# Nanobody contacts on eukaryotic translation initiation factor 4C

Target, translation initiation factor 4C: MPKNKGKGGKNRRRGKNENESEKRELVFKEDGQEYAQVIKMLGNGRLEAMCFDGTKRLCHIRGKLRKKVWINTSDIILVGLRDYQDNKADVILKYNADEARSLKAYGELPEHDETVTLGDED

Starting nanobody: QVQLVETGGGSVQAGDSLTLSCAASERTSNIVSIGWYRQVPGKEREPVAALYLSGGVTNYADSVEGRFTISRDNAKNTMYLRMSSLKPEDTAVYYCAAEIQVELFVTETYWGQGTQVTVSS

The two are predicted to dock like this:
Amino acid sequence: MPKNKGKGGKNRRRGKNENESEKRELVFKEDGQEYAQVIKMLGNGRLEAMCFDGTKRLCHIRGKLRKKVWINTSDIILVGLRDYQDNKADVILKYNADEARSLKAYGELPEHDETVTLGDED
Amino acid sequence: QVQLVETGGGSVQAGDSLTLSCAASERTSNIVSIGWYRQVPGKEREPVAALYLSGGVTNYADSVEGRFTISRDNAKNTMYLRMSSLKPEDTAVYYCAAEIQVELFVTETYWGQGTQVTVSS
Repeated sequence: MPKNKGKGGKNRRRGKNENESEKRELVFKEDGQEYAQVIKMLGNGRLEAMCFDGTKRLCHIRGKLRKKVWINTSDIILVGLRDYQDNKADVILKYNADEARSLKAYGELPEHDETVTLGDED
Repeated sequence: QVQLVETGGGSVQAGDSLTLSCAASERTSNIVSIGWYRQVPGKEREPVAALYLSGGVTNYADSVEGRFTISRDNAKNTMYLRMSSLKPEDTAVYYCAAEIQVELFVTETYWGQGTQVTVSS
């Protein structure tokens, strides 16, 4: 909560709780990486994702990541692009709900469907 | 908020079968996946089985492949894990989970409270 976070900014010794900022460090994309939304799970550690550079890619989920969390349709992920296979990528991490909201707030992801603002729907 | 309630846990002998149920408190069309995890005290929780509702794709942990089956009954808003040929190493607390899209680009995972499965040999 915004008011509590302002109050809790000086509580570093108790800052191991979920409200402290360093516990939730947001990872931004770097060169050779892209944000993507999962479109379809393909099984065997593979998925199809729409990367926000406009390219649909086949992505591989490393076994250690698969052991900790299931990645599903609609999840926002960070992928590492491959030098010579632009239609393929490797999943680096899955963003949780709070991280996805933060990415939206920073302008890294679209905030809403732009077609609605033009009034061309029924 | 959707709530998940597991039932069907208990104590059985090695080689027996057991079916876990997970009932959702309300029907929702925003579920993107359902799944089962398990946790042995002192270890990390691990995925066991998942059902991705788009396309009906299933995925299983290697240790349960061929013995466990995940399924869903849409009419009852209930999902199941049928566990056969149970082994002592299947002893754990089993949690059901649902991943729900709550906003554009935002999904949340909802967890049940867990049900104990104990396999004696």

The site has two main parts. The binder's framework and CDR2 meet the target loop carrying Trp70 and Asn72. Its CDR3 lies across target Ser74, a largely hydrophobic patch around Phe52 and Ile76, and the helix spanning Ala97 to Lys104. Numbering is sequential along each chain and follows no antibody scheme. All structures and binding effects here come from computation, not measurement.

## CDR3 and the target helix

With Glu99Ser and Val106Ile, predicted binding goes up. Binder Ser99 keeps the hydrogen bond to target Asn72 and gives up a salt bridge to Lys94, but removes a negative charge near Asp75. Binder Ile106 extends valine's packing on target Ala97 and Arg101 to Ala100 and Lys104. Either replacement could account for the gain, and both enter the working design.

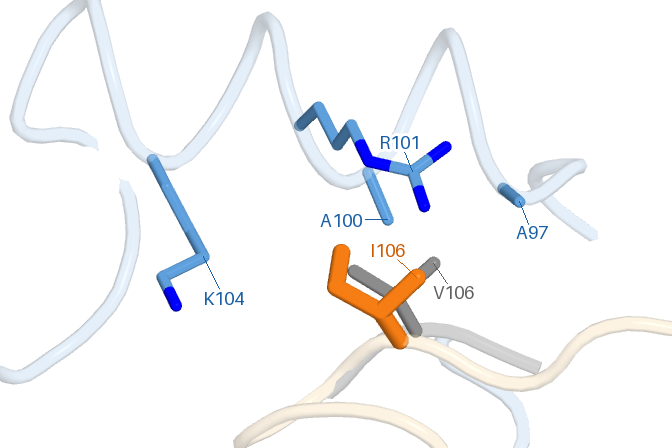
Val106Ile beside target Ala97, Ala100, Arg101 and Lys104, with the old side chain gray, the new one orange and target residues blue. Here and below, any dashes link polar atoms that lie close in one sampled model; the discussion ignores those that don't recur across predictions.

The Ala50Asp and Ile106Leu variant is predicted to be a far worse binder than the working design. It has no reliable pose, so new contacts cannot be read. A charge where binder Ala50 rests on target Trp70 is a plausible cause, as is leucine's different branching against the helix.

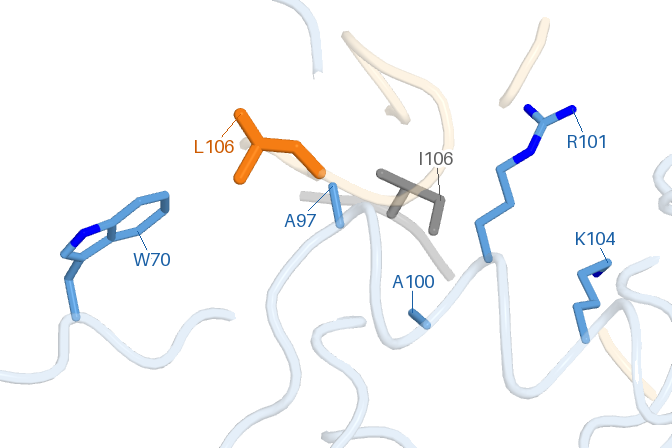
Ile106Leu with target Trp70, Ala97, Ala100, Arg101 and Lys104.

Once Val57Ile and Ser99Glu are introduced, the modelled interaction weakens, and the pose is again uncertain. Binder Val57 only grazes target Met41 through Gly43. Restoring Glu99 may revive repulsion from target Asp75, though the pair cannot be separated.

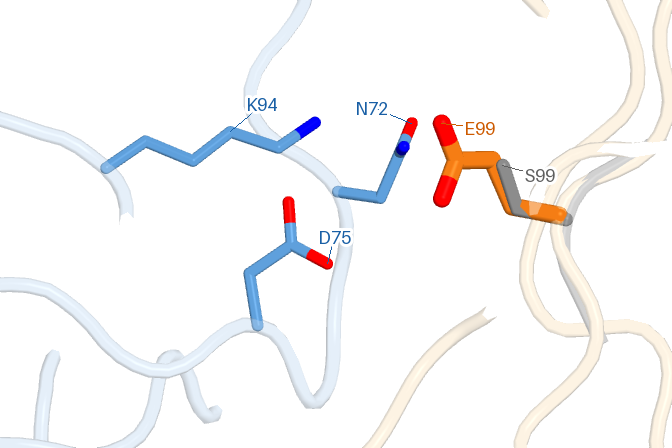
Ser99Glu, laid onto the earlier design's pose, with target Asn72, Asp75 and Lys94.

Leu104Asn looks like a step backward in predicted affinity. Binder Leu104 packs on target His112 and makes a backbone hydrogen bond to target Lys104. Asparagine trades both for a hydrogen bond to Asp113, apparently too little compensation. The working design keeps leucine.

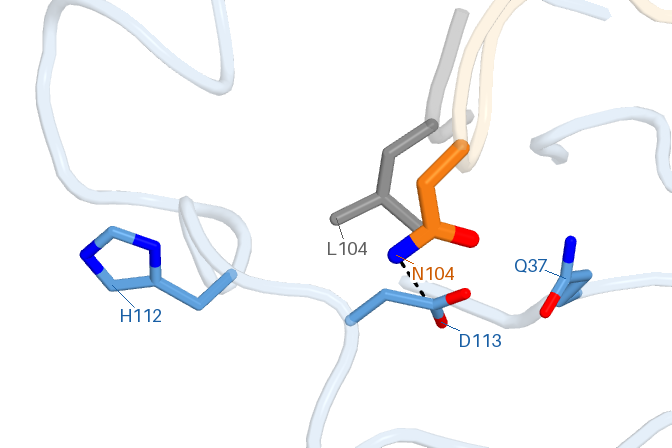
Leu104Asn near target Gln37, His112 and Asp113, with the old binder laid onto the new pose.

## CDR1, CDR2 and the Trp70 loop

In silico, Asn30Gly with Ile31Leu should raise affinity. Neither position holds a steady target contact before or after, so any effect is probably indirect, perhaps through CDR1 shape. Elsewhere, binder Tyr52 regains packing on target Asn72, and Thr107 takes over from binder Gln101 in hydrogen bonding to target Ser74. Both replacements carry forward.

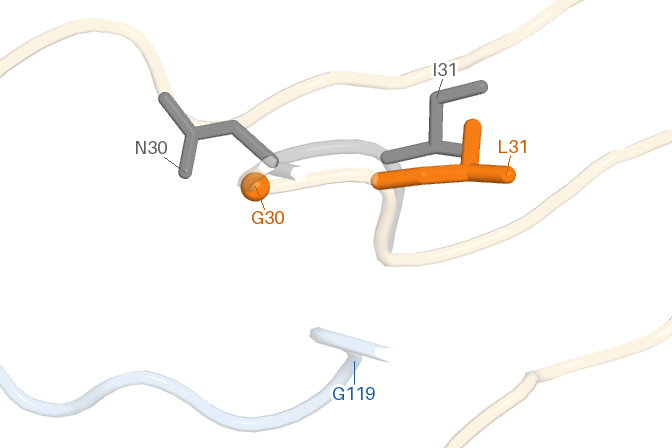
Asn30Gly and Ile31Leu with target Gly119, the old binder laid onto the new pose.

Benchmarked against the working design, Ala50Leu with Leu53Pro ranks lower for predicted binding. Binder Leu50 still touches target Trp70, but the pose shifts. Framework Tyr37 loses its packing on that ring, and Pro47 leaves target Lys67 and Lys68. Leucine may crowd the site, or proline, which makes no steady contact, may distort CDR2.

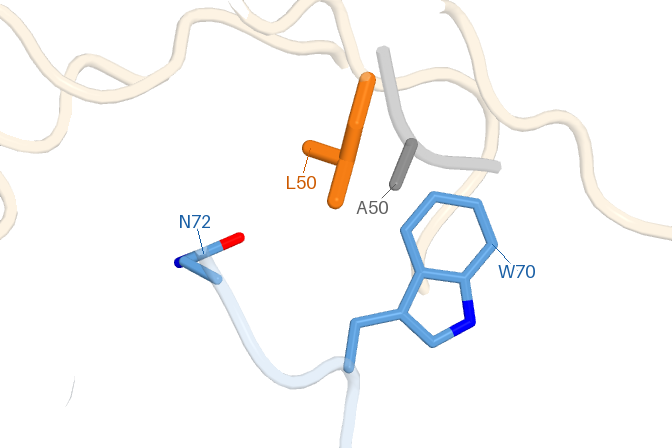
Ala50Leu with target Trp70 and Asn72.

With Ala50Ser and Ser54Tyr, computed binding drops sharply. Binder Tyr54 finds a new contact on target Lys40, and Ser50 stays on Trp70. However, binder Asn59 leaves that ring and Pro47 leaves target Val69. Position 50 may prefer a small nonpolar group, although it never changes alone. Alanine stays.

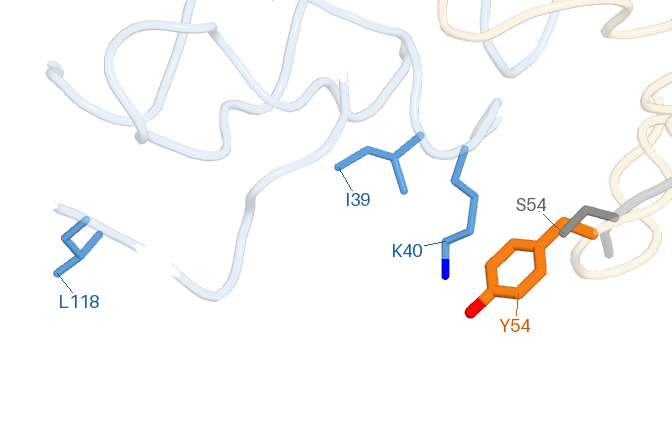
Ser54Tyr near target Ile39, Lys40 and Leu118.

The Tyr52Gln variant is predicted to be a far better binder than the working design. Glutamine preserves packing on target Met41 and Asn72. It exchanges tyrosine's hydrogen bond to the Ile71 backbone for bonds to Asn72 and Thr73, including the Thr73 backbone. A flexible amide that both donates and accepts seems well matched to this polar loop. Binder Val57 also settles on Met41, and Gln52 is retained.

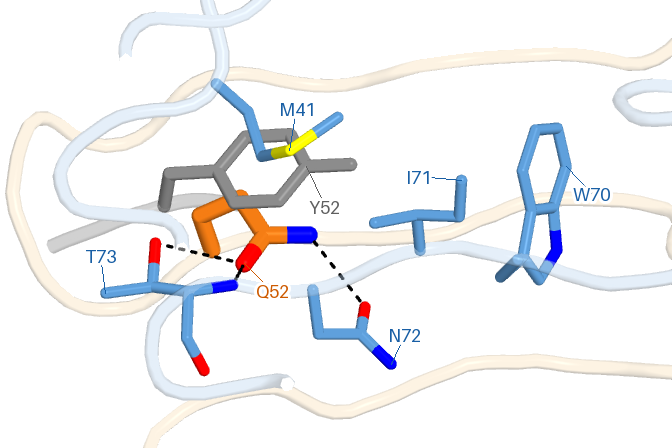
Tyr52Gln with target Met41, Trp70, Ile71, Asn72 and Thr73.

## CDR3 across Ser74 and its surroundings

Once Phe105Leu and Thr107Ile are introduced, the modelled interaction stays about as strong. Binder Leu105 keeps target Phe52, Ile76 and Pro110 but loses Gln37 and Leu109. Binder Ile107 packs on target Ser74 where threonine made a hydrogen bond. Both positions may tolerate aliphatic residues, or their effects may cancel. The working design is unchanged.

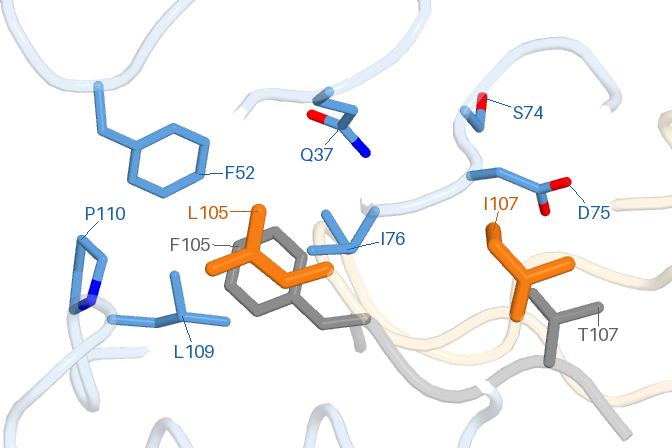
Phe105Leu and Thr107Ile with target Gln37, Phe52, Ser74, Ile76, Leu109 and Pro110.

Ser99Asp with Thr109Arg looks like a setback for predicted binding. Binder Asp99 keeps the bond to target Asn72 but sits near the similarly charged Asp75. Binder Arg109 brings a positive charge close to target Lys94, where threonine has no steady contact. Either repulsion could explain the loss.

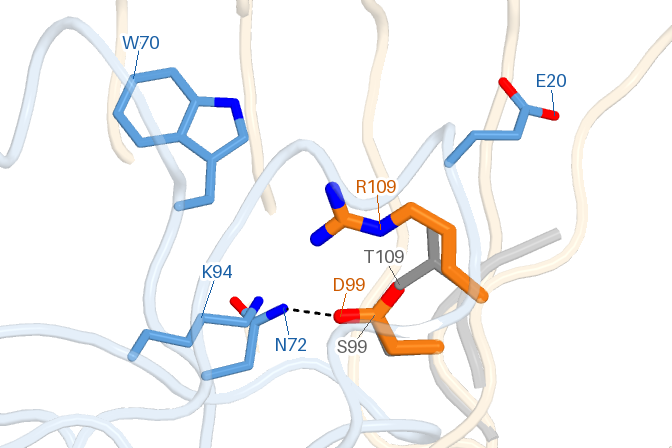
Ser99Asp and Thr109Arg with target Glu20, Trp70, Asn72 and Lys94.

In silico, Ile106Phe should lower affinity greatly. The ring reaches target Lys104 but leaves Ala97, while binder Ser99 and Thr107 lose their hydrogen bonds to target Asn72 and Ser74. Although new bonds form elsewhere, the added bulk probably unsettles CDR3.

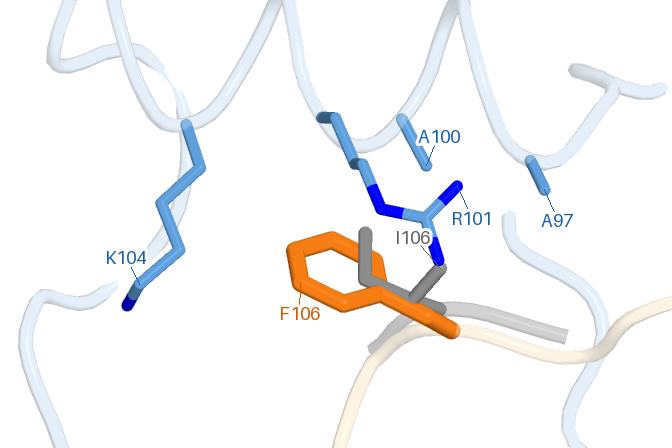
Ile106Phe against target Ala97, Ala100, Arg101 and Lys104.

Set against the working design, Ile106Glu ranks far lower for predicted binding. Glutamate forms salt bridges with target Arg101 and Lys104, yet loses packing on Ala97 and Ala100. Binder Thr107 also loses its bond to target Ser74. Despite the basic residues, this spot appears to reward nonpolar fit over charge pairing.

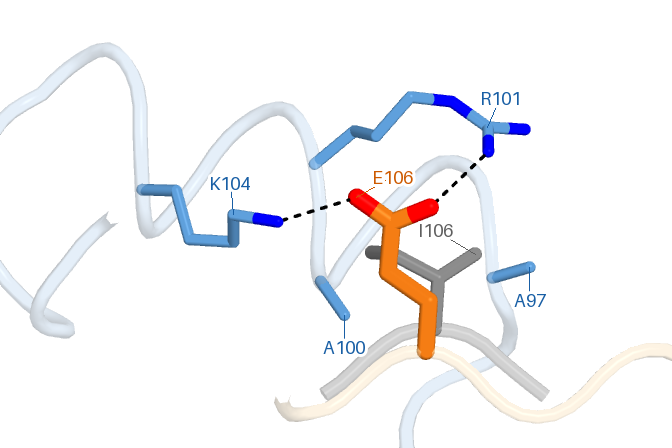
Ile106Glu against target Ala97, Ala100, Arg101 and Lys104.

## CDR3 and the target's C-terminal loop

With Leu104Gly and Thr107Tyr, predicted binding falls steeply. Glycine gives up leucine's contacts with target Lys104, His112 and Asp113. Binder Tyr107 still hydrogen bonds to target Ser74 and adds packing, but binder Phe105 leaves target Phe52. Lost packing, a looser loop or tyrosine's bulk could each contribute.

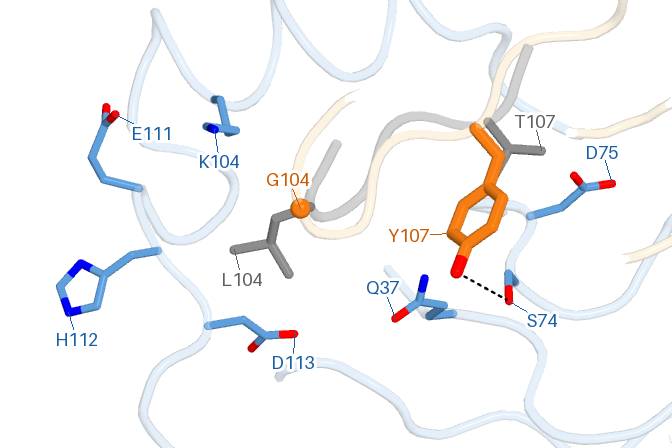
Leu104Gly and Thr107Tyr with target Gln37, Ser74, Lys104, His112 and Asp113.

The Asn59Gly and Leu104Arg variant is expected to be a better binder than the working design. Binder Gly59 surrenders most of its contact with target Trp70. Arg104 exchanges leucine's contacts for packing on target Thr115 and Val116 and a backbone hydrogen bond to Gln37. Binder Glu103 regains a salt bridge to target Lys104. Arginine's reach may help, though its effect is not isolated, and both replacements are kept.

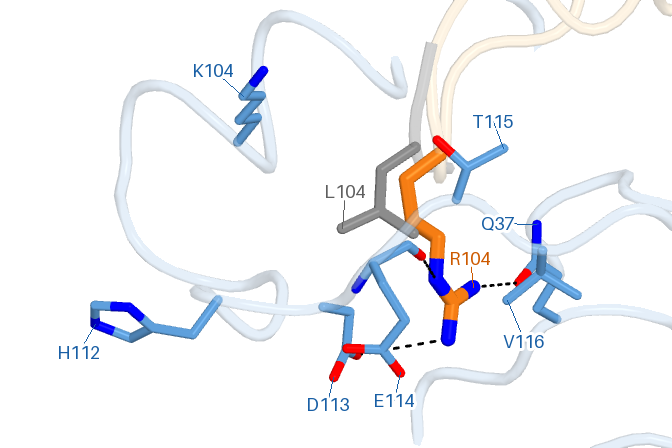
Leu104Arg with target Gln37, Lys104, His112, Asp113, Thr115 and Val116.

Once Ser33Asn and Thr107Phe are introduced, the modelled interaction weakens greatly. Binder Asn33 and Phe107 still pack on target Asn72 and Ser74, respectively, but both hydrogen bonds disappear. The pose shifts, breaking the framework's hydrogen bonds to target Trp70. One or both side chains are probably too large.

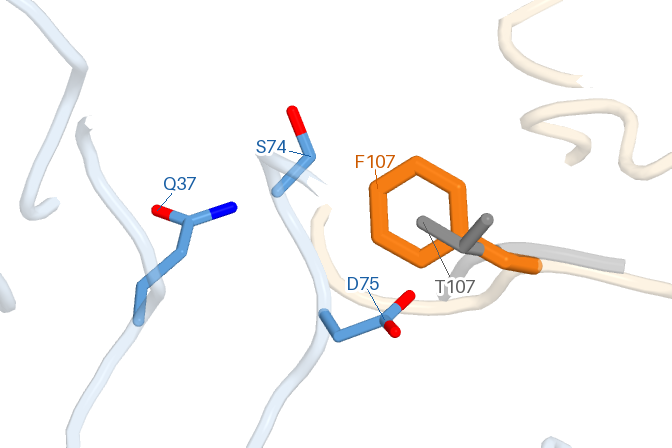
Thr107Phe with target Gln37, Ser74 and Asp75.

Ile106His looks like a large step backward in predicted affinity. Histidine hydrogen bonds to target Arg101 and touches Ala97, but leaves Ala100. Binder Arg104 and Glu108 lose packing on target Thr115 and Ala97, respectively. As with phenylalanine, a ring seems to disturb neighboring contacts, so Ile106 remains.

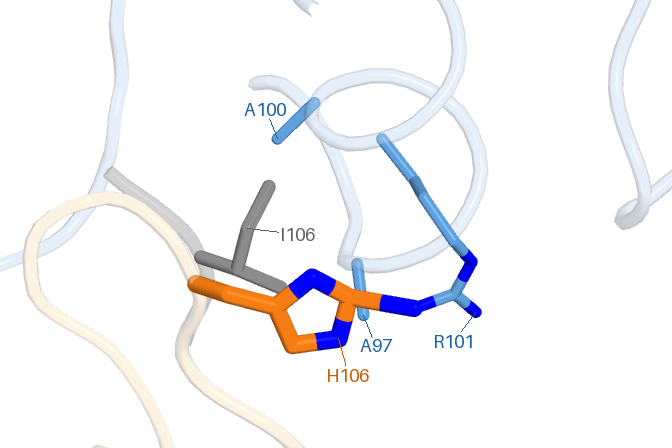
Ile106His with target Ala97, Ala100 and Arg101.

## What the target wants

The best design carries Asn30Gly, Ile31Leu, Tyr52Gln, Asn59Gly, Glu99Ser, Leu104Arg and Val106Ile. It has a confidently modelled interface and is predicted to bind far better than the starting nanobody.

Final sequence: QVQLVETGGGSVQAGDSLTLSCAASERTSGLVSIGWYRQVPGKEREPVAALQLSGGVTGYADSVEGRFTISRDNAKNTMYLRMSSLKPEDTAVYYCAASIQVERFITETYWGQGTQVTVSS

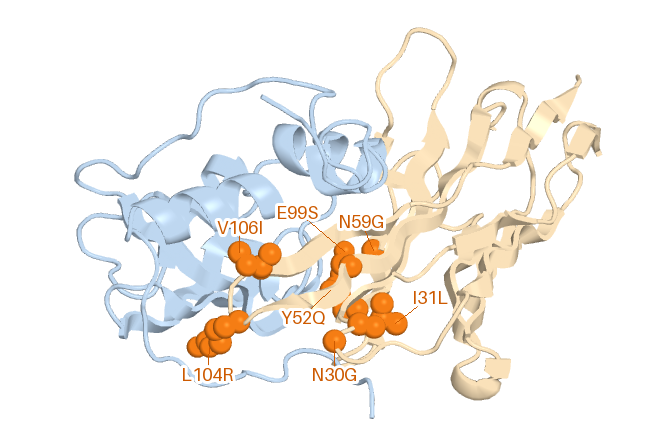
The whole final complex, with the target pale blue, the binder pale orange and side chains that differ from the start as orange spheres.

At the target's Trp70 loop, the predictions favor binder Tyr37, Pro47 and a small nonpolar Ala50 around the ring. Target Asn72 is best met by neutral hydrogen-bonding residues: Ser33, Ser99 and especially Gln52, the clearest single gain.

In CDR3, they favor a long side chain at 104, a hydrophobic one at 105, isoleucine at 106 and a compact residue such as threonine at 107. Binder Glu103 and Glu108 pair with the helix's positive charges.

The strongest warning is against rings or an acidic residue at binder position 106, even when they add polar contacts. Paired replacements also argue, less directly, against acids at 99, aromatics at 107, a positive charge at 109, and bulk or polarity at 50.